Tuning a minibinder against glutaredoxin-2

The target is mitochondrial glutaredoxin-2 from Dipnotetrapodomorpha: MPVGSRMGSLQSTSVGLSNDAAVSQIQNIISDNCVVIFSKTTCPYCKMAKKLFEGLNVNYTAVELDTNTNGSLFQDILEQMTGGRTVPRVFINGTCVGGATDTQRLHDEGKLLPLVHQCQIKANS

The starting binder has 87 residues: EEPISREEARRLVEEAVRTGDIMKALLKIFEAVGLGPDDELPKGEEMYRLMMRVIYLVEEAVKNGLSEEILEEILESSREMREILSR

Modelled complex:
């Protein structure tokens, strides 16, 4: 049996990534972008988190898990990495800050923008 | 029967108007209705539409000031969300 000739039902749909490939993809996304929001397009709390950053004039990268065939796998990995599987899952400078409530708390405490500035102005410093 | 009193809703939205921080008001309004923060998306198009309506209404108040009409629409949407959750 040639490796590429396995028979099955996967030819008609997009088949998900291996676990290792998905971990690498997530790690690349959070290392390559200052603010990353793992999100679902149908999630009002995700919309609220996006609006918080927009109101602060902060650029962010949203990864929409509900439009991705690997979305459930990404949530499982995010749970293993961060201890939470809910969306939104917010990363700043490669570090998870939590969900909507956690992000709001950082903002209330005056700590959110200082974290963002560590990676949005790094090239200048 | 009211998920949130008119007085409390006004207080939350007026604070958002003063500070520009809509997320704090929205989190508290949704909590009062019985929705958990950071939960998986509530299933159902009707709940999604109502939540988005409240988000838009609070944004409108921050942009243009809180009117009694906007406040009443927020309260009505909150009642509808509570009713859906109680089914």
């Amino acid at each position: 049996m040639p490796v590429g000739s396995r028979m099955g039902s996967l030819q008609s749909t997009s088949v998900g990534l291996s676990n290792d490939a998905a971990v690498s993809q997530i790690q690349n996304i959070i290392s390559d972008n200052c603010v990353v929001i793992f999100s679902k397009t149908t999630c009002p709390y995700c919309k609220m988190a996006k609006k918080l950053f927009e109101g602060l004039n902060v650029n962010y990268t949203a990864v929409e898990l509900d439009t991705n065939t690997n979305g459930s796998l990404f949530q499982d990995i995010l749970e293993q990495m961060t201890g939470g599987r809910t969306v939104p899952r917010v990363f700043i400078n490669g570090t998870c800050v939590g969900g909507a409530t956690d992000t709001q708390r950082l903002h209330d405490e005056g700590k959110l923008l200082p974290l963002v500035h560590q990676c949005q102005i790094k090239a200048n410093s | 029967e009211e998920p949130i009193s008119r007085e409390e809703a006004r207080r939350l939205v007026e604070e958002a108007v003063r500070t520009g921080d809509i997320m704090k008001a929205l989190l508290k309004i949704f909590e009062a209705v019985g929705l958990g923060p950071d939960d998986e998306l509530p299933k159902g198009e009707e709940m999604y539409r109502l939540m988005m309506r409240v988000i838009y209404l609070v944004e409108e108040a921050v942009k243009n000031g809180l009117s009694e009409e906007i406040l009443e629409e927020i309260l009505e949407s909150s009642r509808e969300m509570r009713e859906i959750l109680s089914r």

The site centres on a target helix carrying Pro44, Tyr45, Met48 and Lys51, with a neighbouring helix supplying Ala100 and Gln104. The binder covers it with its second and third helices and nearby loops. All structures and binding outcomes here come from computation, not measurement. Each candidate makes one substitution in the reference, meaning the best binder so far.

The first candidate has phenylalanine in place of Leu26, a second-helix residue resting on the target's Met48. Would you expect this to help the binder engage?

Prediction: No, it should hinder engagement greatly. No reliable bound arrangement emerges, perhaps because the ring is too bulky for the space beside that methionine.

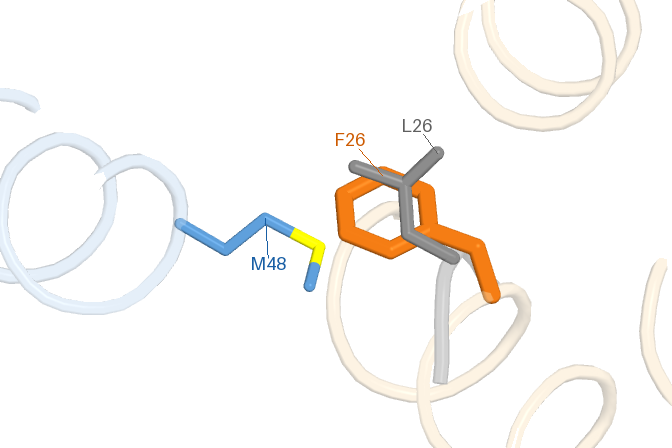
Phenylalanine (orange) in place of Leu26 (gray), with the target's Met48 (blue). These views use one predicted model apiece and draw its polar contacts as dashes; the discussion ignores those that don't recur across predictions.

On the binder's third helix, Ile55 sits against the target's Pro44 and Met48. Does tryptophan in its place improve affinity?

Prediction: No, computed affinity drops. The binder's placement becomes uncertain, suggesting that the large indole does not fit here.

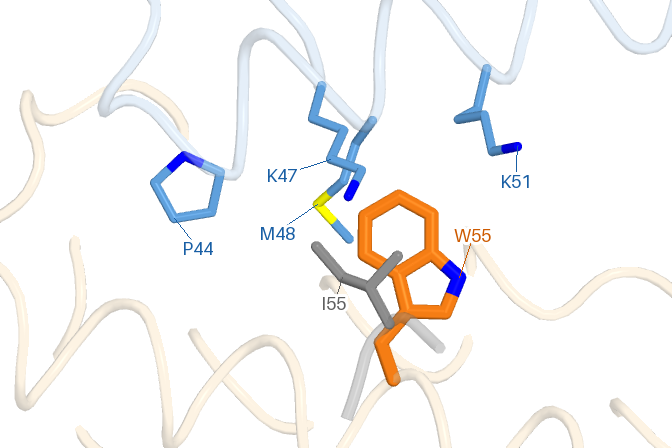
Tryptophan in place of Ile55, with target residues Pro44, Lys47, Met48 and Lys51.

The binder's loop residue Leu41 touches the target's Cys43. Is glycine in its place an improvement on the reference?

Prediction: Yes, an improvement, and it is carried forward. Glycine makes no lasting contact, but the binder's Asp39 now meets the target's Tyr45, and the binder's Pro42 meets the target's Thr42. A more flexible loop may settle more comfortably.

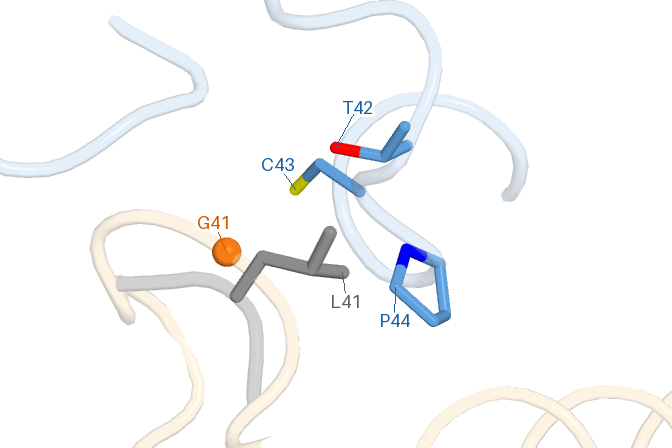
Glycine in place of Leu41, with target residues Thr42, Cys43 and Pro44.

Leu27, on the binder's second helix, nestles among the target's Tyr45, Met48 and Gln104. With glutamine in its place, is binding tighter, looser or the same?

Prediction: Much looser in the model. No dependable complex is found, possibly because a polar amide is costly to bury on this largely nonpolar patch.

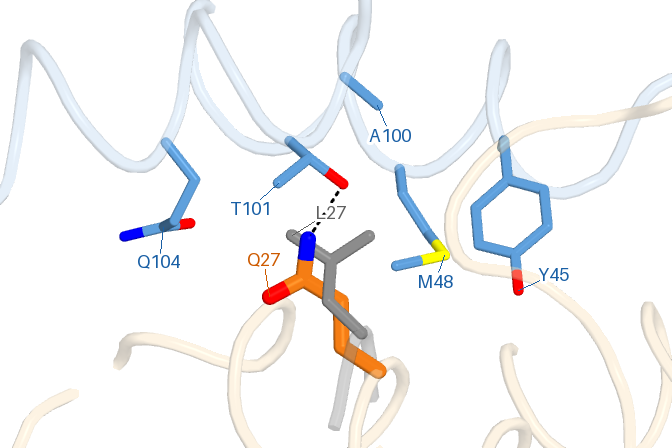
Glutamine in place of Leu27, with target residues Tyr45, Met48 and Gln104.

Would you expect glutamate in place of Asp39, the binder loop residue now touching the target's Tyr45, to destabilise the complex?

Prediction: No, the complex is predicted to be stabilised, and this becomes the reference. The glutamate only grazes the target's Thr86, so direct contacts do not explain the gain.

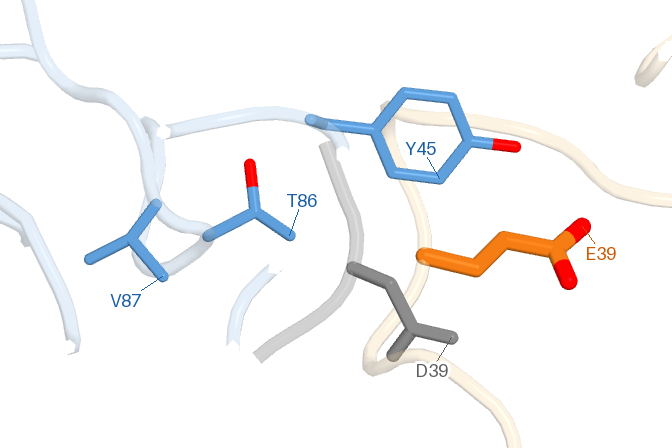
Glutamate in place of Asp39, with target residues Tyr45, Thr86 and Val87.

Would tyrosine in place of Leu27 help the binder engage, given that the leucine contacts the target's Tyr45, Met48 and Gln104?

Prediction: No, engagement is expected to suffer badly. The binder cannot be placed with confidence. Taken with glutamine, this suggests a need for a nonpolar side chain of moderate size.

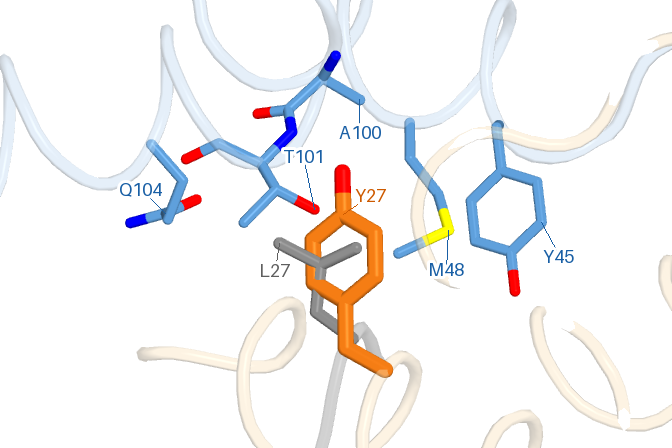
Tyrosine in place of Leu27, with target residues Tyr45, Met48 and Gln104.

The binder's loop residue Asp38 lies near another negative charge, the target's Asp102. Does glutamate in place of Asp38 improve affinity?

Prediction: No, modelled affinity drops. The glutamate reaches the target's Gly99 and hydrogen-bonds to the backbone of its Ala100 and Thr101, yet the like charges remain close. Repulsion and the cost of shedding water may outweigh the new bonds.

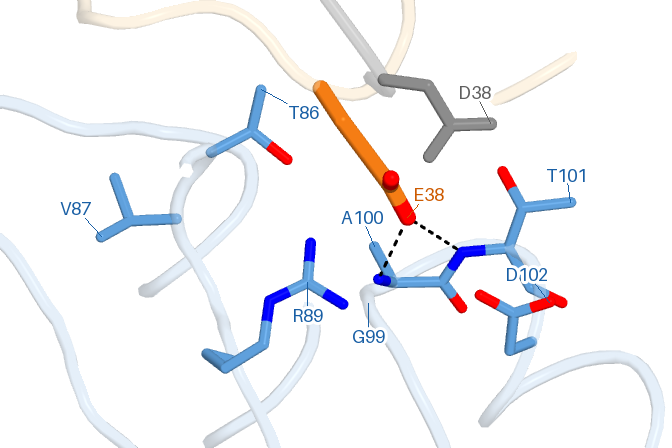
Glutamate in place of Asp38, with target residues Gly99, Ala100, Thr101 and Asp102.

Just before the binder's second helix, Asp21 hydrogen-bonds to the target's Gln104 and sits near the target's like-charged Asp108. Is phenylalanine in place of Asp21 an improvement?

Prediction: Yes, a large improvement, and it is kept. The ring lies against the target's Leu52, Gly55, Leu56 and His107, while the binder's Lys24 picks up contact with the target's Gln104. The substitution probably both relieves repulsion and buries more nonpolar surface.

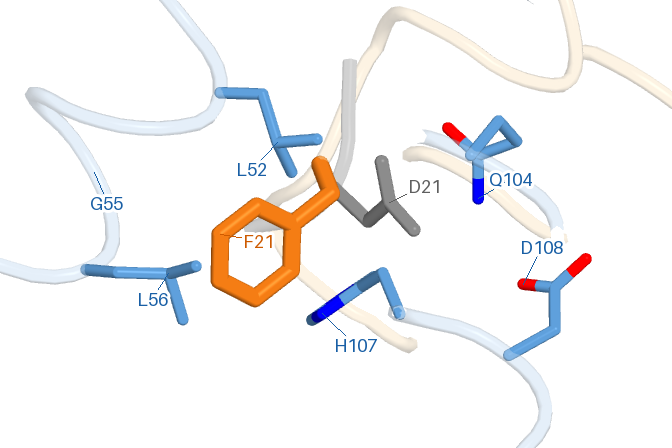
Phenylalanine in place of Asp21, with target residues Leu52, Gly55, Leu56, Gln104, His107 and Asp108.

In this reference, the binder's Leu26 still rests on the target's Met48. What is your verdict now on phenylalanine in its place: tighter, looser or the same?

Prediction: Much looser, as computed. The ring keeps that contact, but the binder's Leu27 loses the target's Met48, and the binder's Pro37 loses the target's Tyr45. The extra bulk may push its neighbours off the surface.

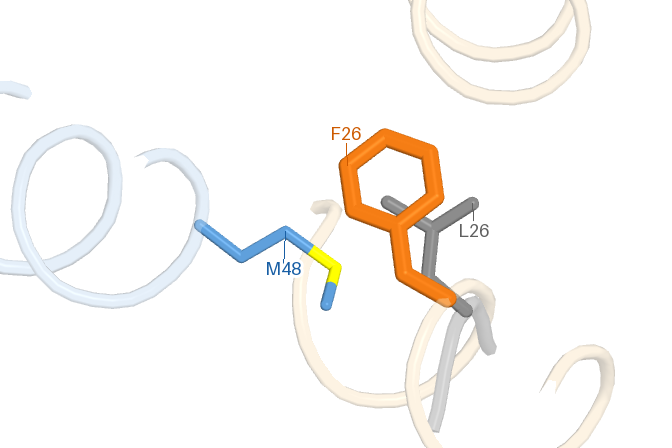
Phenylalanine in place of Leu26, beside the target's Met48.

Glu59, on the binder's third helix, lies along the target's Lys51 and forms a salt bridge with it. Would arginine in place of Glu59 destabilise the complex?

Prediction: Yes, strong destabilisation is expected. The salt bridge gives way to two neighbouring positive charges, which probably repel.

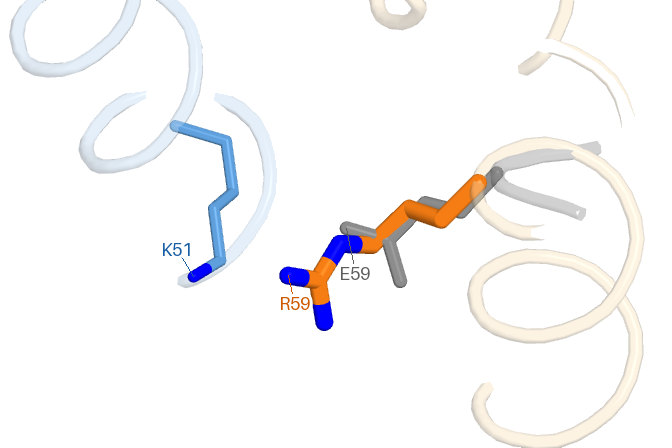
Arginine in place of Glu59, beside the target's Lys51.

Would isoleucine in place of Leu27, which sits against the target's Tyr45, Met48 and Gln104, help engagement?

Prediction: No, it should hinder engagement. Of those target residues, only Gln104 stays in contact. Isoleucine matches leucine in size but branches nearer the backbone, so shape seems to matter too.

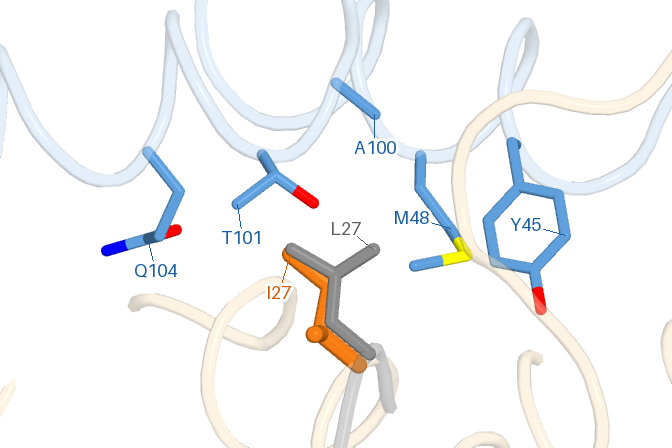
Isoleucine in place of Leu27, with target residues Tyr45, Met48 and Gln104.

Phe30, on the binder's second helix, presses against the target's Tyr45 and Met48. Does isoleucine in its place improve affinity?

Prediction: No, predicted affinity drops sharply. Isoleucine touches both partners, but the binder's Leu27 and Pro37 part from the target's Met48 and Tyr45, respectively. The flat ring may support the packing around it.

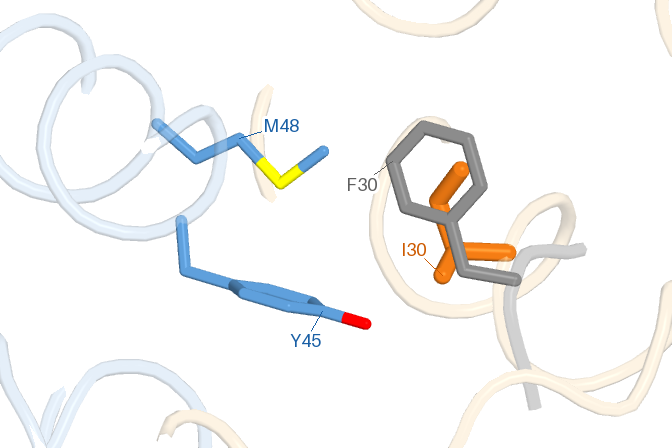
Isoleucine in place of Phe30, with target residues Tyr45 and Met48.

Is proline in place of Glu59, the salt-bridge partner of the target's Lys51, an improvement on the reference?

Prediction: No, a long step backward, with no trustworthy bound structure. Proline removes the charge pairing and, lacking a backbone amide hydrogen, may also distort the helix.

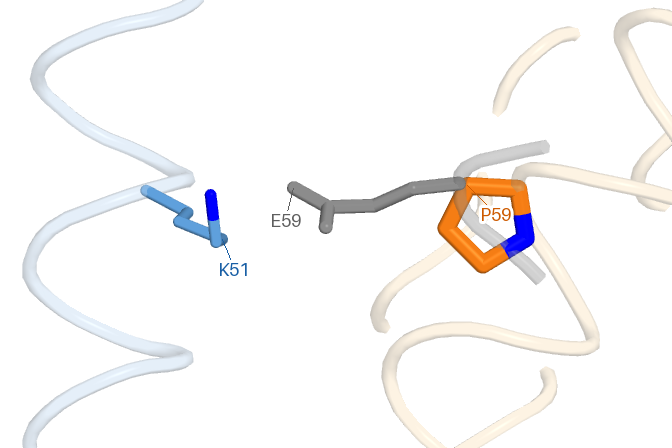
Proline in place of Glu59, beside the target's Lys51.

Met52, on the binder's third helix, touches the target's Pro44 and Lys47. With valine in its place, is binding tighter, looser or the same?

Prediction: About the same in the model, so the reference stands. Valine keeps only the target's Lys47, which the binder's Ile55 now also touches, perhaps offsetting the loss.

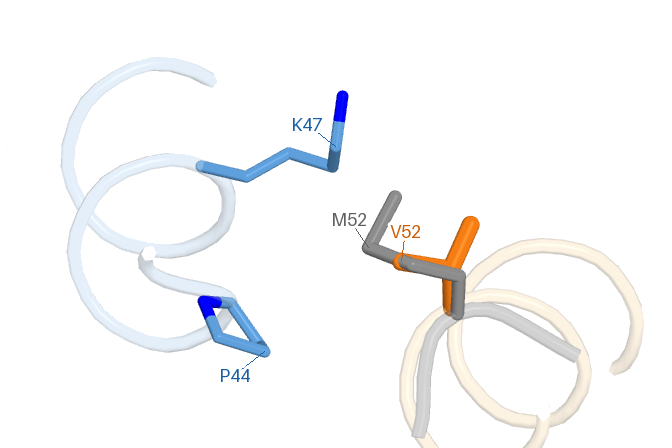
Valine in place of Met52, with target residues Pro44 and Lys47.

Would you expect glutamine in place of Phe30, the ring against the target's Tyr45 and Met48, to destabilise the complex?

Prediction: Yes, the modelled complex is greatly destabilised, and the binder's position is uncertain. A flexible polar chain is probably a poor stand-in for a broad nonpolar face.

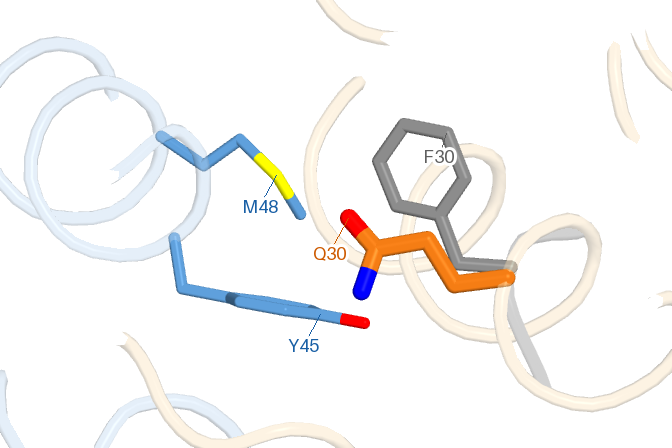
Glutamine in place of Phe30, overlaid on the reference's pose, with target residues Tyr45 and Met48.

Met23, on the binder's second helix, reaches among the target's Met48, Ala49, Leu52, Ala100 and Gln104. Would glutamate in its place help engagement?

Prediction: No, it should hinder engagement severely. Glutamate touches the target's Met48, Lys51 and Leu52, hydrogen-bonding to the backbone of the last, but leaves the other partners. Elsewhere, the binder's Glu39 and Ile55 gain packing while its Pro37 and Glu59 lose some. The mostly nonpolar pocket probably cannot accommodate a charge.

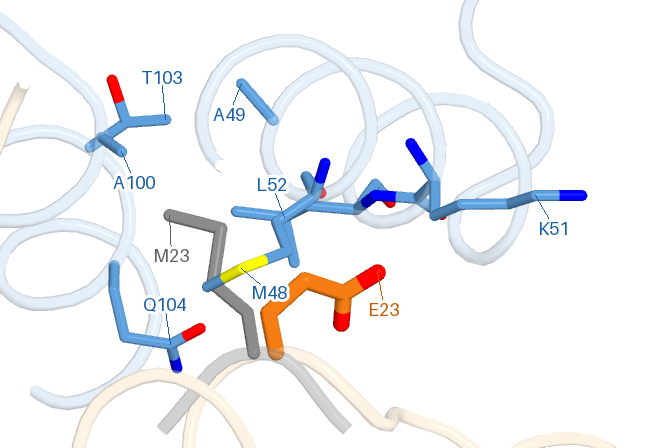
Glutamate in place of Met23, with target residues Met48, Ala49, Lys51, Leu52, Ala100 and Gln104.

The binder's loop residue Glu39 only brushes the target's Thr86 and Val87. Does alanine in its place improve affinity?

Prediction: No, computed affinity is about steady, and glutamate stays. Alanine skims the same residues, so the earlier gain here may owe more to removing aspartate than to adding glutamate.

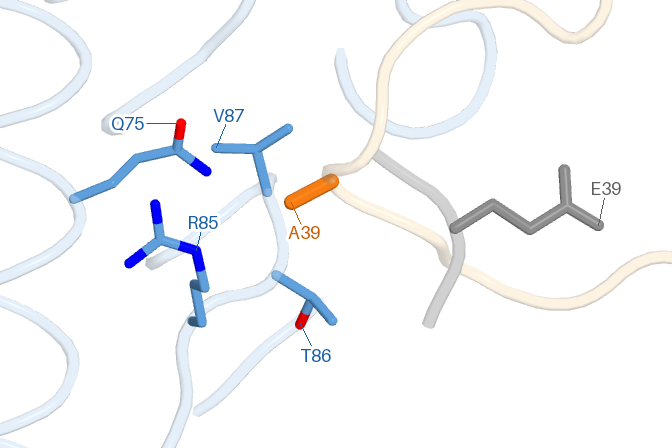
Alanine in place of Glu39, with the reference overlaid on the new pose, near target residues Gln75, Arg85, Thr86 and Val87.

Is methionine in place of Phe30, which contacts the target's Tyr45 and Met48, an improvement on the reference?

Prediction: No, a large step backward. Methionine reaches both, but the binder's Leu27 loses the target's Met48. Together with isoleucine and glutamine, this suggests that the ring's shape matters beyond its nonpolar character.

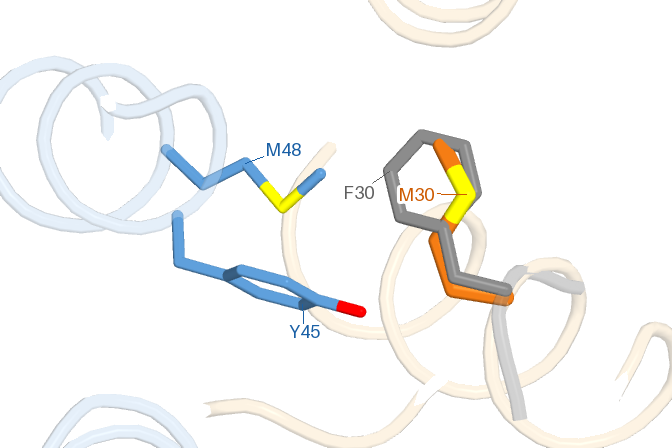
Methionine in place of Phe30, with target residues Tyr45 and Met48.

The best design has phenylalanine in place of Asp21, glutamate in place of Asp39 and glycine in place of Leu41. It is predicted to be far better than the start, with a confidently modelled interface: EEPISREEARRLVEEAVRTGFIMKALLKIFEAVGLGPDEEGPKGEEMYRLMMRVIYLVEEAVKNGLSEEILEEILESSREMREILSR

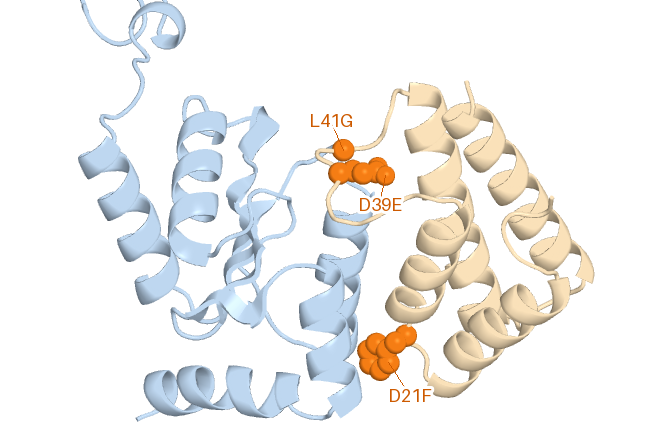
The final complex, with the target pale blue, the binder pale orange and the side chains that differ from the start as orange spheres.

What does this target want from a binder? The predictions favor a closely fitted nonpolar core around the target's Pro44, Tyr45 and Met48. On the binder, that means methionine at 23, leucines at 26 and 27, a phenylalanine ring at 30 and isoleucine at 55. At the rim, they favor phenylalanine at 21 against the target's Leu52 and Leu56, a negative charge at 59 facing the target's Lys51, and glycine at 41. Binder position 39 accepts glutamate or alanine, and 52 accepts methionine or valine.

The predictions argue against aromatic bulk at binder positions 26, 27 and 55, polar or charged groups at 23, 27 and 30, arginine or proline at 59, and a longer acid at 38. Even the nonpolar replacements tried at 27 and 30 fare worse, so the core appears to need matching shape as well as matching chemistry.